A nanobody against a DUF4440 domain-containing protein

We start with a nanobody that lies across a helix of its target, a DUF4440 domain-containing protein from Pseudomonadota. CDR1 and CDR3 meet the helix and the loop before it, while CDR2 reaches toward nearby strands and loops.

The target sequence is MNARFVNSWTTGWRRVDLATVLDLIADDAIFMVAGRPPFDKAAFAAASRDANAGGGPAPTIDGRYRIDELRVLGDWAYMRNFLEIEATPPGGETIRRSGHTLTIFRKADGRWRLVRDANLVTLAH

The starting nanobody, numbered sequentially along its chain, is DVQLQASGGGSVQAGGSLRLSCVASQNLSIFLTLGWYRQVPGSQRERVALIYYGIAYYAGSVEGRFTISRDNAKNSIYLQMNNLKPEDSAVYYCRAVGREAYWGQGTQVTVSS

Structure prediction before any mutation:
């Protein structure tokens, strides 16, 4: 699994073709974010389309990730990352978020897709 | 199944302020995005402000004048509109997107010179 996929997942709404991101996500995928009920691919897609539809000045986003663990176990894999994101809304203060993610992938029909994602990145304070 | 009820519209002179409110029938935590849109007759709805993963995004025409916010305890989303201009006159709609996408009913904002 490559850096393009990770970046697309973590920022979903900007600067990456959403159709490409959605093709990297299994139809039965489940996402988990602290403080929220789990949500599915359809919810992720709807929110990402909504976030990408706006005009006007975009926030400045600077993202860094570190792959701490990547294991492939047959047709399954998991990846553990540490993610740092700084976002500066136009005319606003910089918001910094960081935390770990755990992602599970499944290979089907020769293709790896995200199946489960646990995102422990904290929301801005 | 989710209902959004927008309110707070009205008439105001240019330079004035209004605060729009939108109450959700469910906890706001079920939504990935929360936003405000507006529509002028004869045009498509345009996004005015959005909260996505705790970050606010604004249309360029309202930047620095409008602020989107939320109050989780009241299941409410707000749009504080300052220094209003005649071109801000529109019907304003709140929107919430989680598993499904939901629209509130419109609330009219009219800004006179």
């Amino acid at each position: 699994m490559n850096a393009r996929f990770v970046n697309s997942w973590t920022t979903g709404w900007r600067r990456v073709d959403l159709a490409t991101v959605l093709d990297l996500i299994a139809d039965d995928a489940i996402f988990m974010v602290a403080g929220r009920p789990p949500f599915d691919k359809a919810a992720f897609a709807a929110a990402s389309r909504d976030a990408n539809a706006g005009g006007g000045p975009a926030p400045t986003i600077d993202g860094r990730y570190r792959i701490d663990e990547l294991r492939v176990l047959g047709d399954w894999a998991y990846m553990r990352n540490f993610l740092e994101i700084e976002a500066t809304p136009p005319g606003g203060e910089t918001i910094r978020r960081s935390g770990h993610t755990l992602t599970i992938f499944r290979k089907a029909d020769g293709r790896w897709r995200l199946v489960r994602d646990a995102n422990l990145v904290t929301l801005a304070h | 199944d989710v209902q959004l009820q927008a309110s707070g519209g009205g008439s105001v002179q240019a330079g004035g302020s209004l605060r729009l409110s939108c109450v959700a029938s469910q906890n706001l935590s079920i939504f990935l995005t929360l936003g405000w849109y507006r529509q002028v007759p004869g045009s498509q709805r345009e996004r005015v402000a959005l909260i996505y993963y705790g970050i606010a995004y604004y249309a360029g025409s309202v930047e620095g004048r409008f602020t989107i916010s939320r109050d989780n305890a009241k299941n409410s989303i707000y749009l504080q509109m300052n220094n209003l201009k005649p071109e801000d006159s529109a019907v304003y709609y709140c929107r919430a997107v989680g598993r499904e996408a939901y629209w509130g009913q419109g609330t009219q904002v009219t800004v006179s010179s």

Binder L32 and Y52 rest on the helix's alanines, and binder T33, Y37 and R95 converge on target D50. Every structure and binding outcome here comes from computation, not measurement. Each round is built on the best design so far, the current lead, which only an improvement replaces.

We begin with T33M, and predicted affinity is retained. In CDR1, threonine packs on target A47 and hydrogen-bonds to target D50, whereas methionine simply packs on both. Binder L32 loses target A43, and binder Y53 picks up target F39. That hydrogen bond seems dispensable, perhaps because the aspartate has other partners.

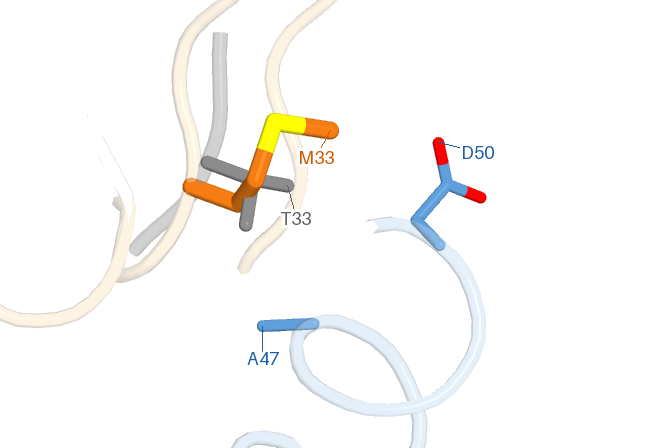
T33M beside target A47 and D50, with the old side chain gray, the new one orange and the target blue. Here and below, any dashes link polar atoms that lie close in one sampled model; some don't hold up in repeat predictions, and the text doesn't count them.

In the Y52E variant, predicted recognition of the target is poorer. This CDR2 tyrosine covers target A47 and A51, and the glutamate cannot be placed reliably. A negative charge is probably a poor replacement for a ring lying on methyl groups.

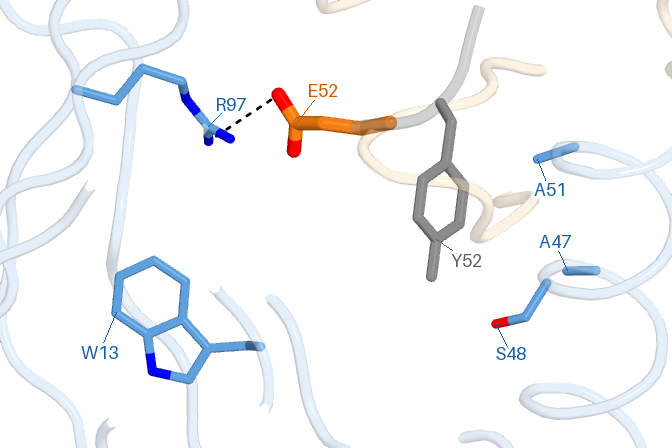
Y52E with target W13, A47, S48, A51 and R97.

Modeling suggests that with L32Y/R95K the binder loses affinity. In the lead, L32 nestles against target F39, A43 and A47, and R95 in CDR3 forms a salt bridge with target D50. The variant's pose is uncertain. Tyrosine may be too bulky, or lysine may pair less well with the aspartate, but we cannot separate the two.

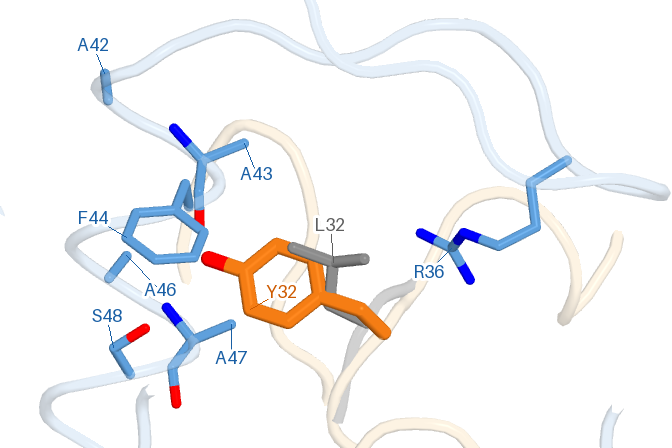
L32Y, laid onto the earlier design's pose, with target residues including A43, F44 and A47.

Next is R99F, with predicted binding preserved. The CDR3 arginine gives up its salt bridge to target D40, and phenylalanine only grazes target P38, F39 and A43. Binder L32 also slips off target A43, and binder V97 off target D50. Evidently the salt bridge adds little on balance.

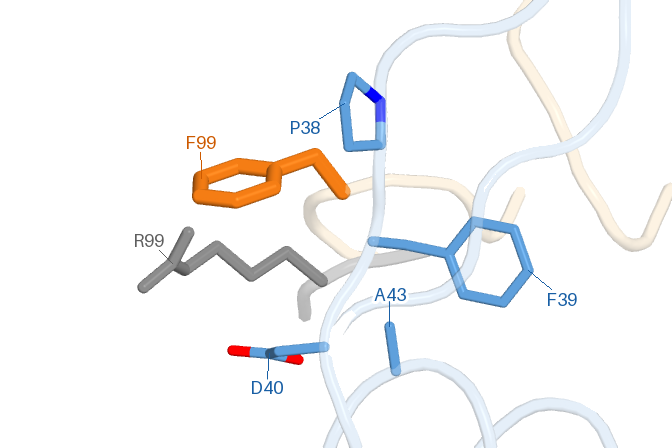
R99F with target P38, F39, D40 and A43.

The expected consequence of F31L/G98E is essentially unchanged binding. Binder F31, in CDR1, makes a backbone hydrogen bond to target R36, and G98, in CDR3, just brushes target A43. Neither replacement has a dependable position in the model, so this apparent tolerance is tentative.

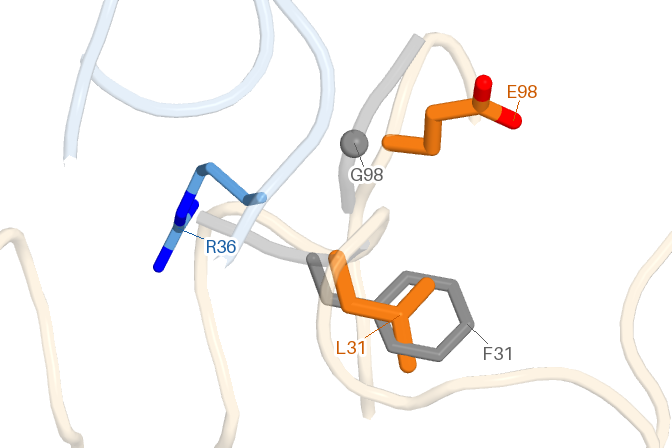
F31L/G98E with target R36.

If we make L32H, recognition is predicted to deteriorate. Leucine fills the nonpolar patch of target F39, A43 and A47, while histidine yields no clear pose. Here position 32 changes alone, and a rigid, polar ring plausibly fits that patch less well.

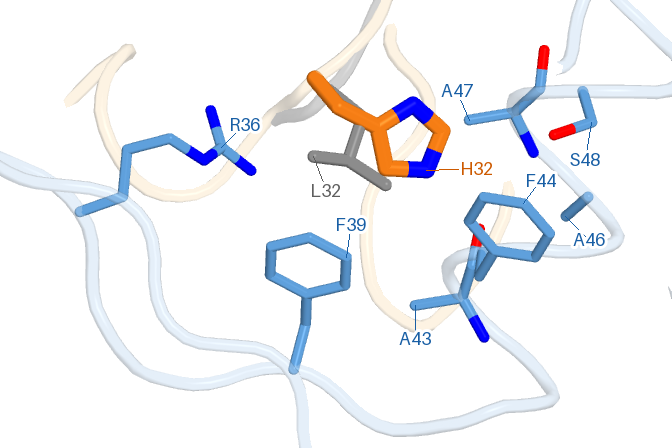
L32H, laid onto the earlier design's pose, with target residues including F39, A43 and A47.

For I30V/L32F, computed affinity falls below the current lead. Binder I30, in CDR1, only skims target P37, and L32 sits on its nonpolar patch. The new contacts are unresolved. Valine may contribute, but every ring tried at 32 has now accompanied a loss, which suggests that shape matters as well as hydrophobicity.

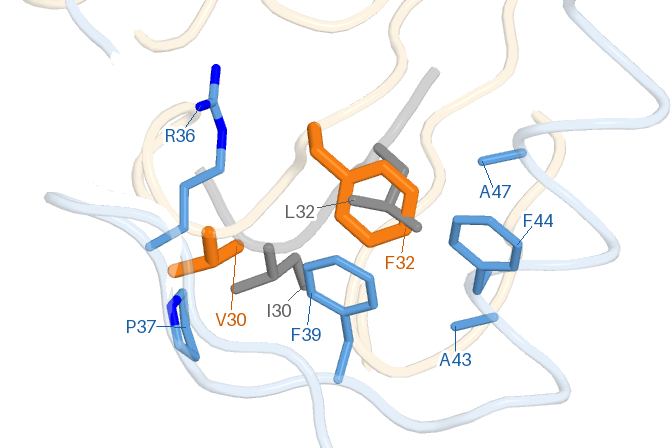
I30V/L32F with target residues including P37, F39, A43 and A47.

In the R99Q variant, predicted recognition is better, and this becomes the current lead. The salt bridge to target D40 becomes a hydrogen bond, and binder V97 loses its packing on target D50. Glutamine may suit this spot because it keeps a polar contact, which phenylalanine lacks, with a shorter, uncharged side chain than arginine's.

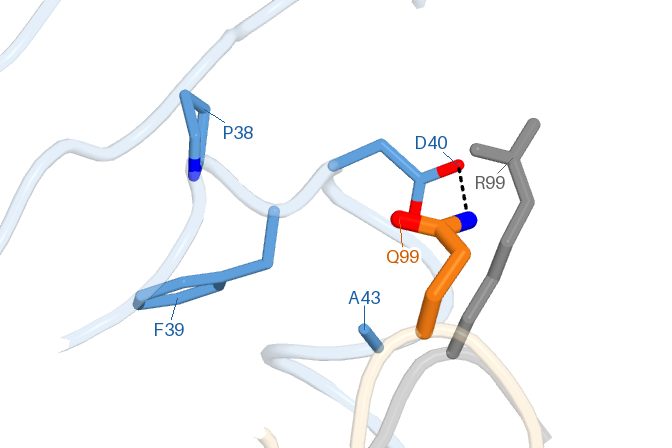
R99Q with target P38, F39, D40 and A43.

Modeling suggests that A56Y costs the binder affinity. This CDR2 alanine lies at the fringe of target P59 and P89, and tyrosine keeps only a faint touch on P59. The added bulk buys no packing, though the contacts do not really explain the loss.

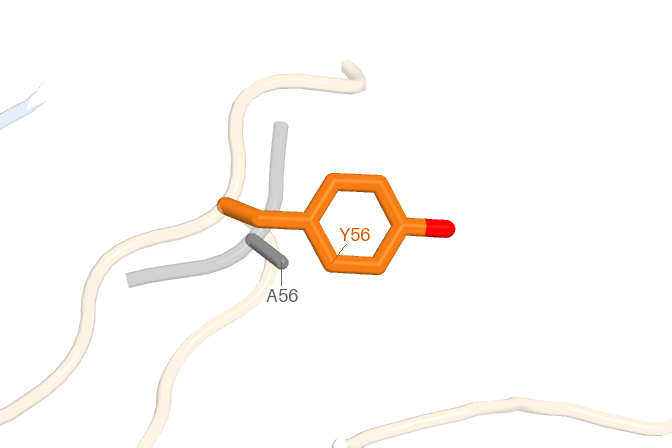
A close-up of A56Y, with no target residue near enough to draw.

Then comes F31I, with predicted binding sharply diminished. Phenylalanine's hydrogen bond to target R36 runs through the backbone, and the isoleucine variant has no trustworthy pose. Since leucine seemed tolerated alongside G98E, branching right beside the backbone may disturb CDR1, but that is conjecture.

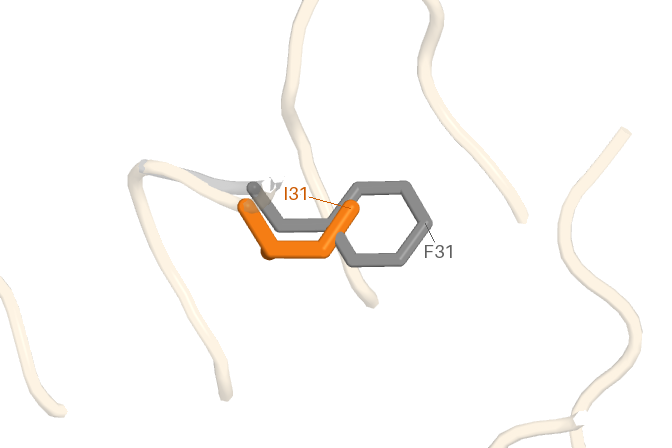
A close-up of F31I, with no target residue near enough to draw.

The expected consequence of Y53F is stronger binding, so it joins R99Q in the current lead. In CDR2, tyrosine makes a backbone hydrogen bond to target R97, whereas phenylalanine packs on target F39. Binder R47 loses a hydrogen bond to the backbone of target A53. Removing the hydroxyl may let the ring settle against its nonpolar neighbor.

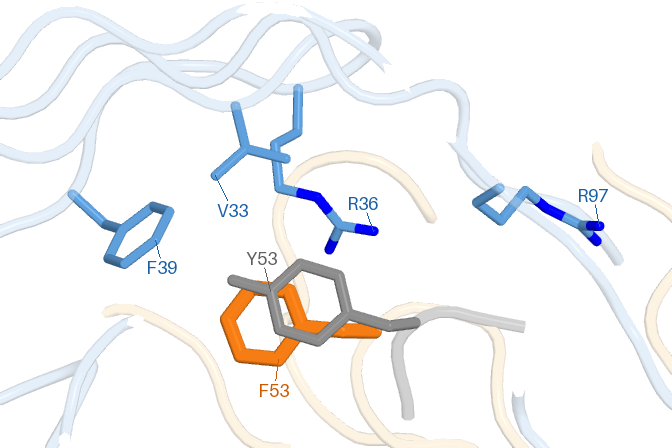
Y53F with target V33, R36, F39 and R97.

Should we make I30R, predicted recognition stays much as it is. Isoleucine packs on target P37 in this lead, and arginine makes only glancing contact. That packing appears to matter little, as we might expect at the rim of an interface.

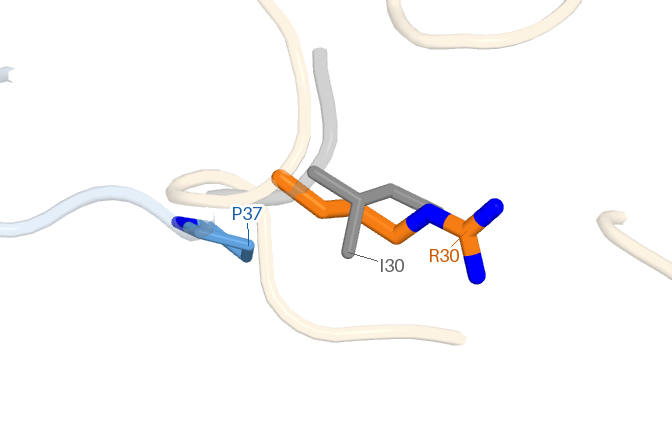
I30R with target P37.

With F53Q, computed affinity holds level with the current lead. Glutamine trades the packing on target F39 for the backbone hydrogen bond to target R97. Binder T33 gains a hydrogen bond to target D50, and Q99 one to the backbone of target D40, while binder Y52 loses target A47 and S48. These shifts may offset each other, so a ring at 53 looks optional. The lead keeps phenylalanine.

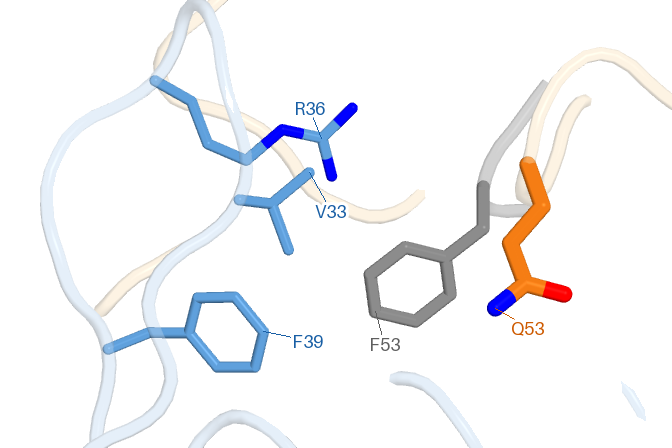
F53Q with target V33, R36 and F39.

In the L32I variant, predicted recognition is intact. Isoleucine covers target F39, A43 and A47 just as leucine does. Added hydrogen bonds, from the backbone of binder F53 to target R97 and from binder Q99 to the backbone of target D40, bring no clear gain. The patch seems to accept either aliphatic isomer.

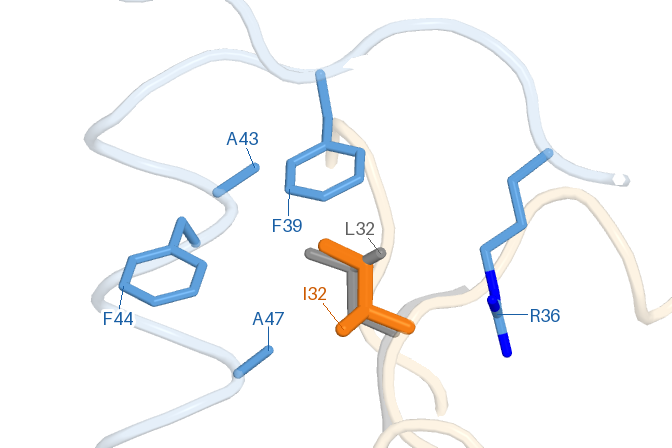
L32I with target R36, F39, A43, F44 and A47.

Modeling suggests that affinity drops with I30M/G98V. Methionine exchanges packing on target P37 for light contact with target R36 and P37, and valine, like glycine, hardly reaches target A43. Binder V97 loses target A46, while binder Y57 gains target A51. Valine might constrain CDR3, but neither substitution is tested alone.

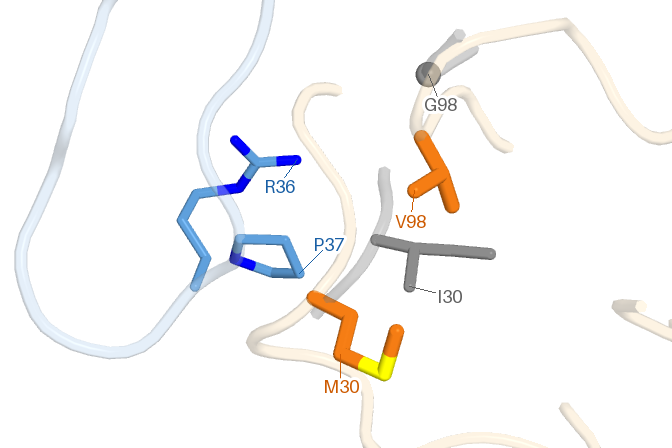
I30M/G98V with target R36 and P37.

With A56P/V97T, predicted binding is enhanced, and both substitutions enter the current lead. Proline packs on target P89 and I95, where alanine made only marginal contacts. In CDR3, valine packs on target A46 and A47, whereas the similarly shaped threonine keeps A46 and hydrogen-bonds to target D50. Binder T33 also regains its hydrogen bond to that aspartate. Either substitution, or both, could account for the gain.

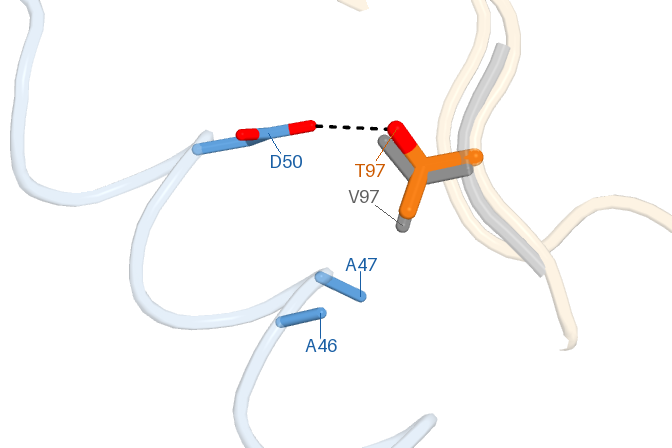
V97T with target A46, A47 and D50.

The best design overall carries Y53F/A56P/V97T/R99Q. It is predicted to bind far better than the start, with moderate confidence in the modeled interface.

Its sequence is DVQLQASGGGSVQAGGSLRLSCVASQNLSIFLTLGWYRQVPGSQRERVALIYFGIPYYAGSVEGRFTISRDNAKNSIYLQMNNLKPEDSAVYYCRATGQEAYWGQGTQVTVSS

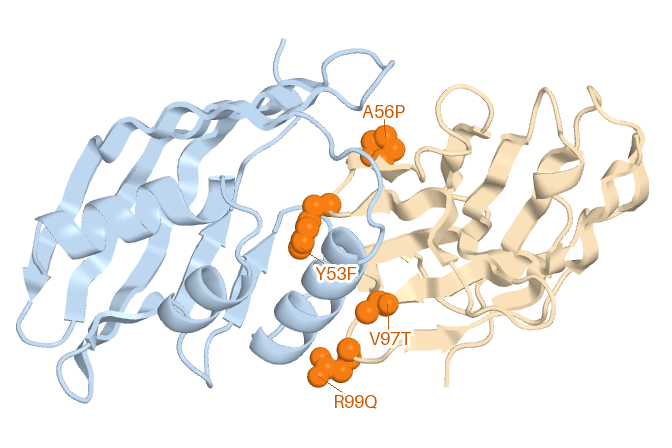
The final complex, target pale blue and binder pale orange, with side chains that differ from the start as orange spheres.

So what does this target want? The predictions favor nonpolar cover for its alanine-rich helix: leucine or isoleucine at binder position 32, against target F39, A43 and A47, and tyrosine at 52, over target A47, S48 and A51. Target D50 is the polar hub, met by binder R95, T33 and T97, although T33 can give way to methionine.

Around that core, they favor glutamine at binder 99 facing target D40, phenylalanine or glutamine at 53, and phenylalanine retained at 31. Proline at 56, against target P89 and I95, is supported only together with T97. They argue against rings at 32, glutamate at 52, tyrosine at 56, the I30M/G98V pair and, most strongly, isoleucine at 31.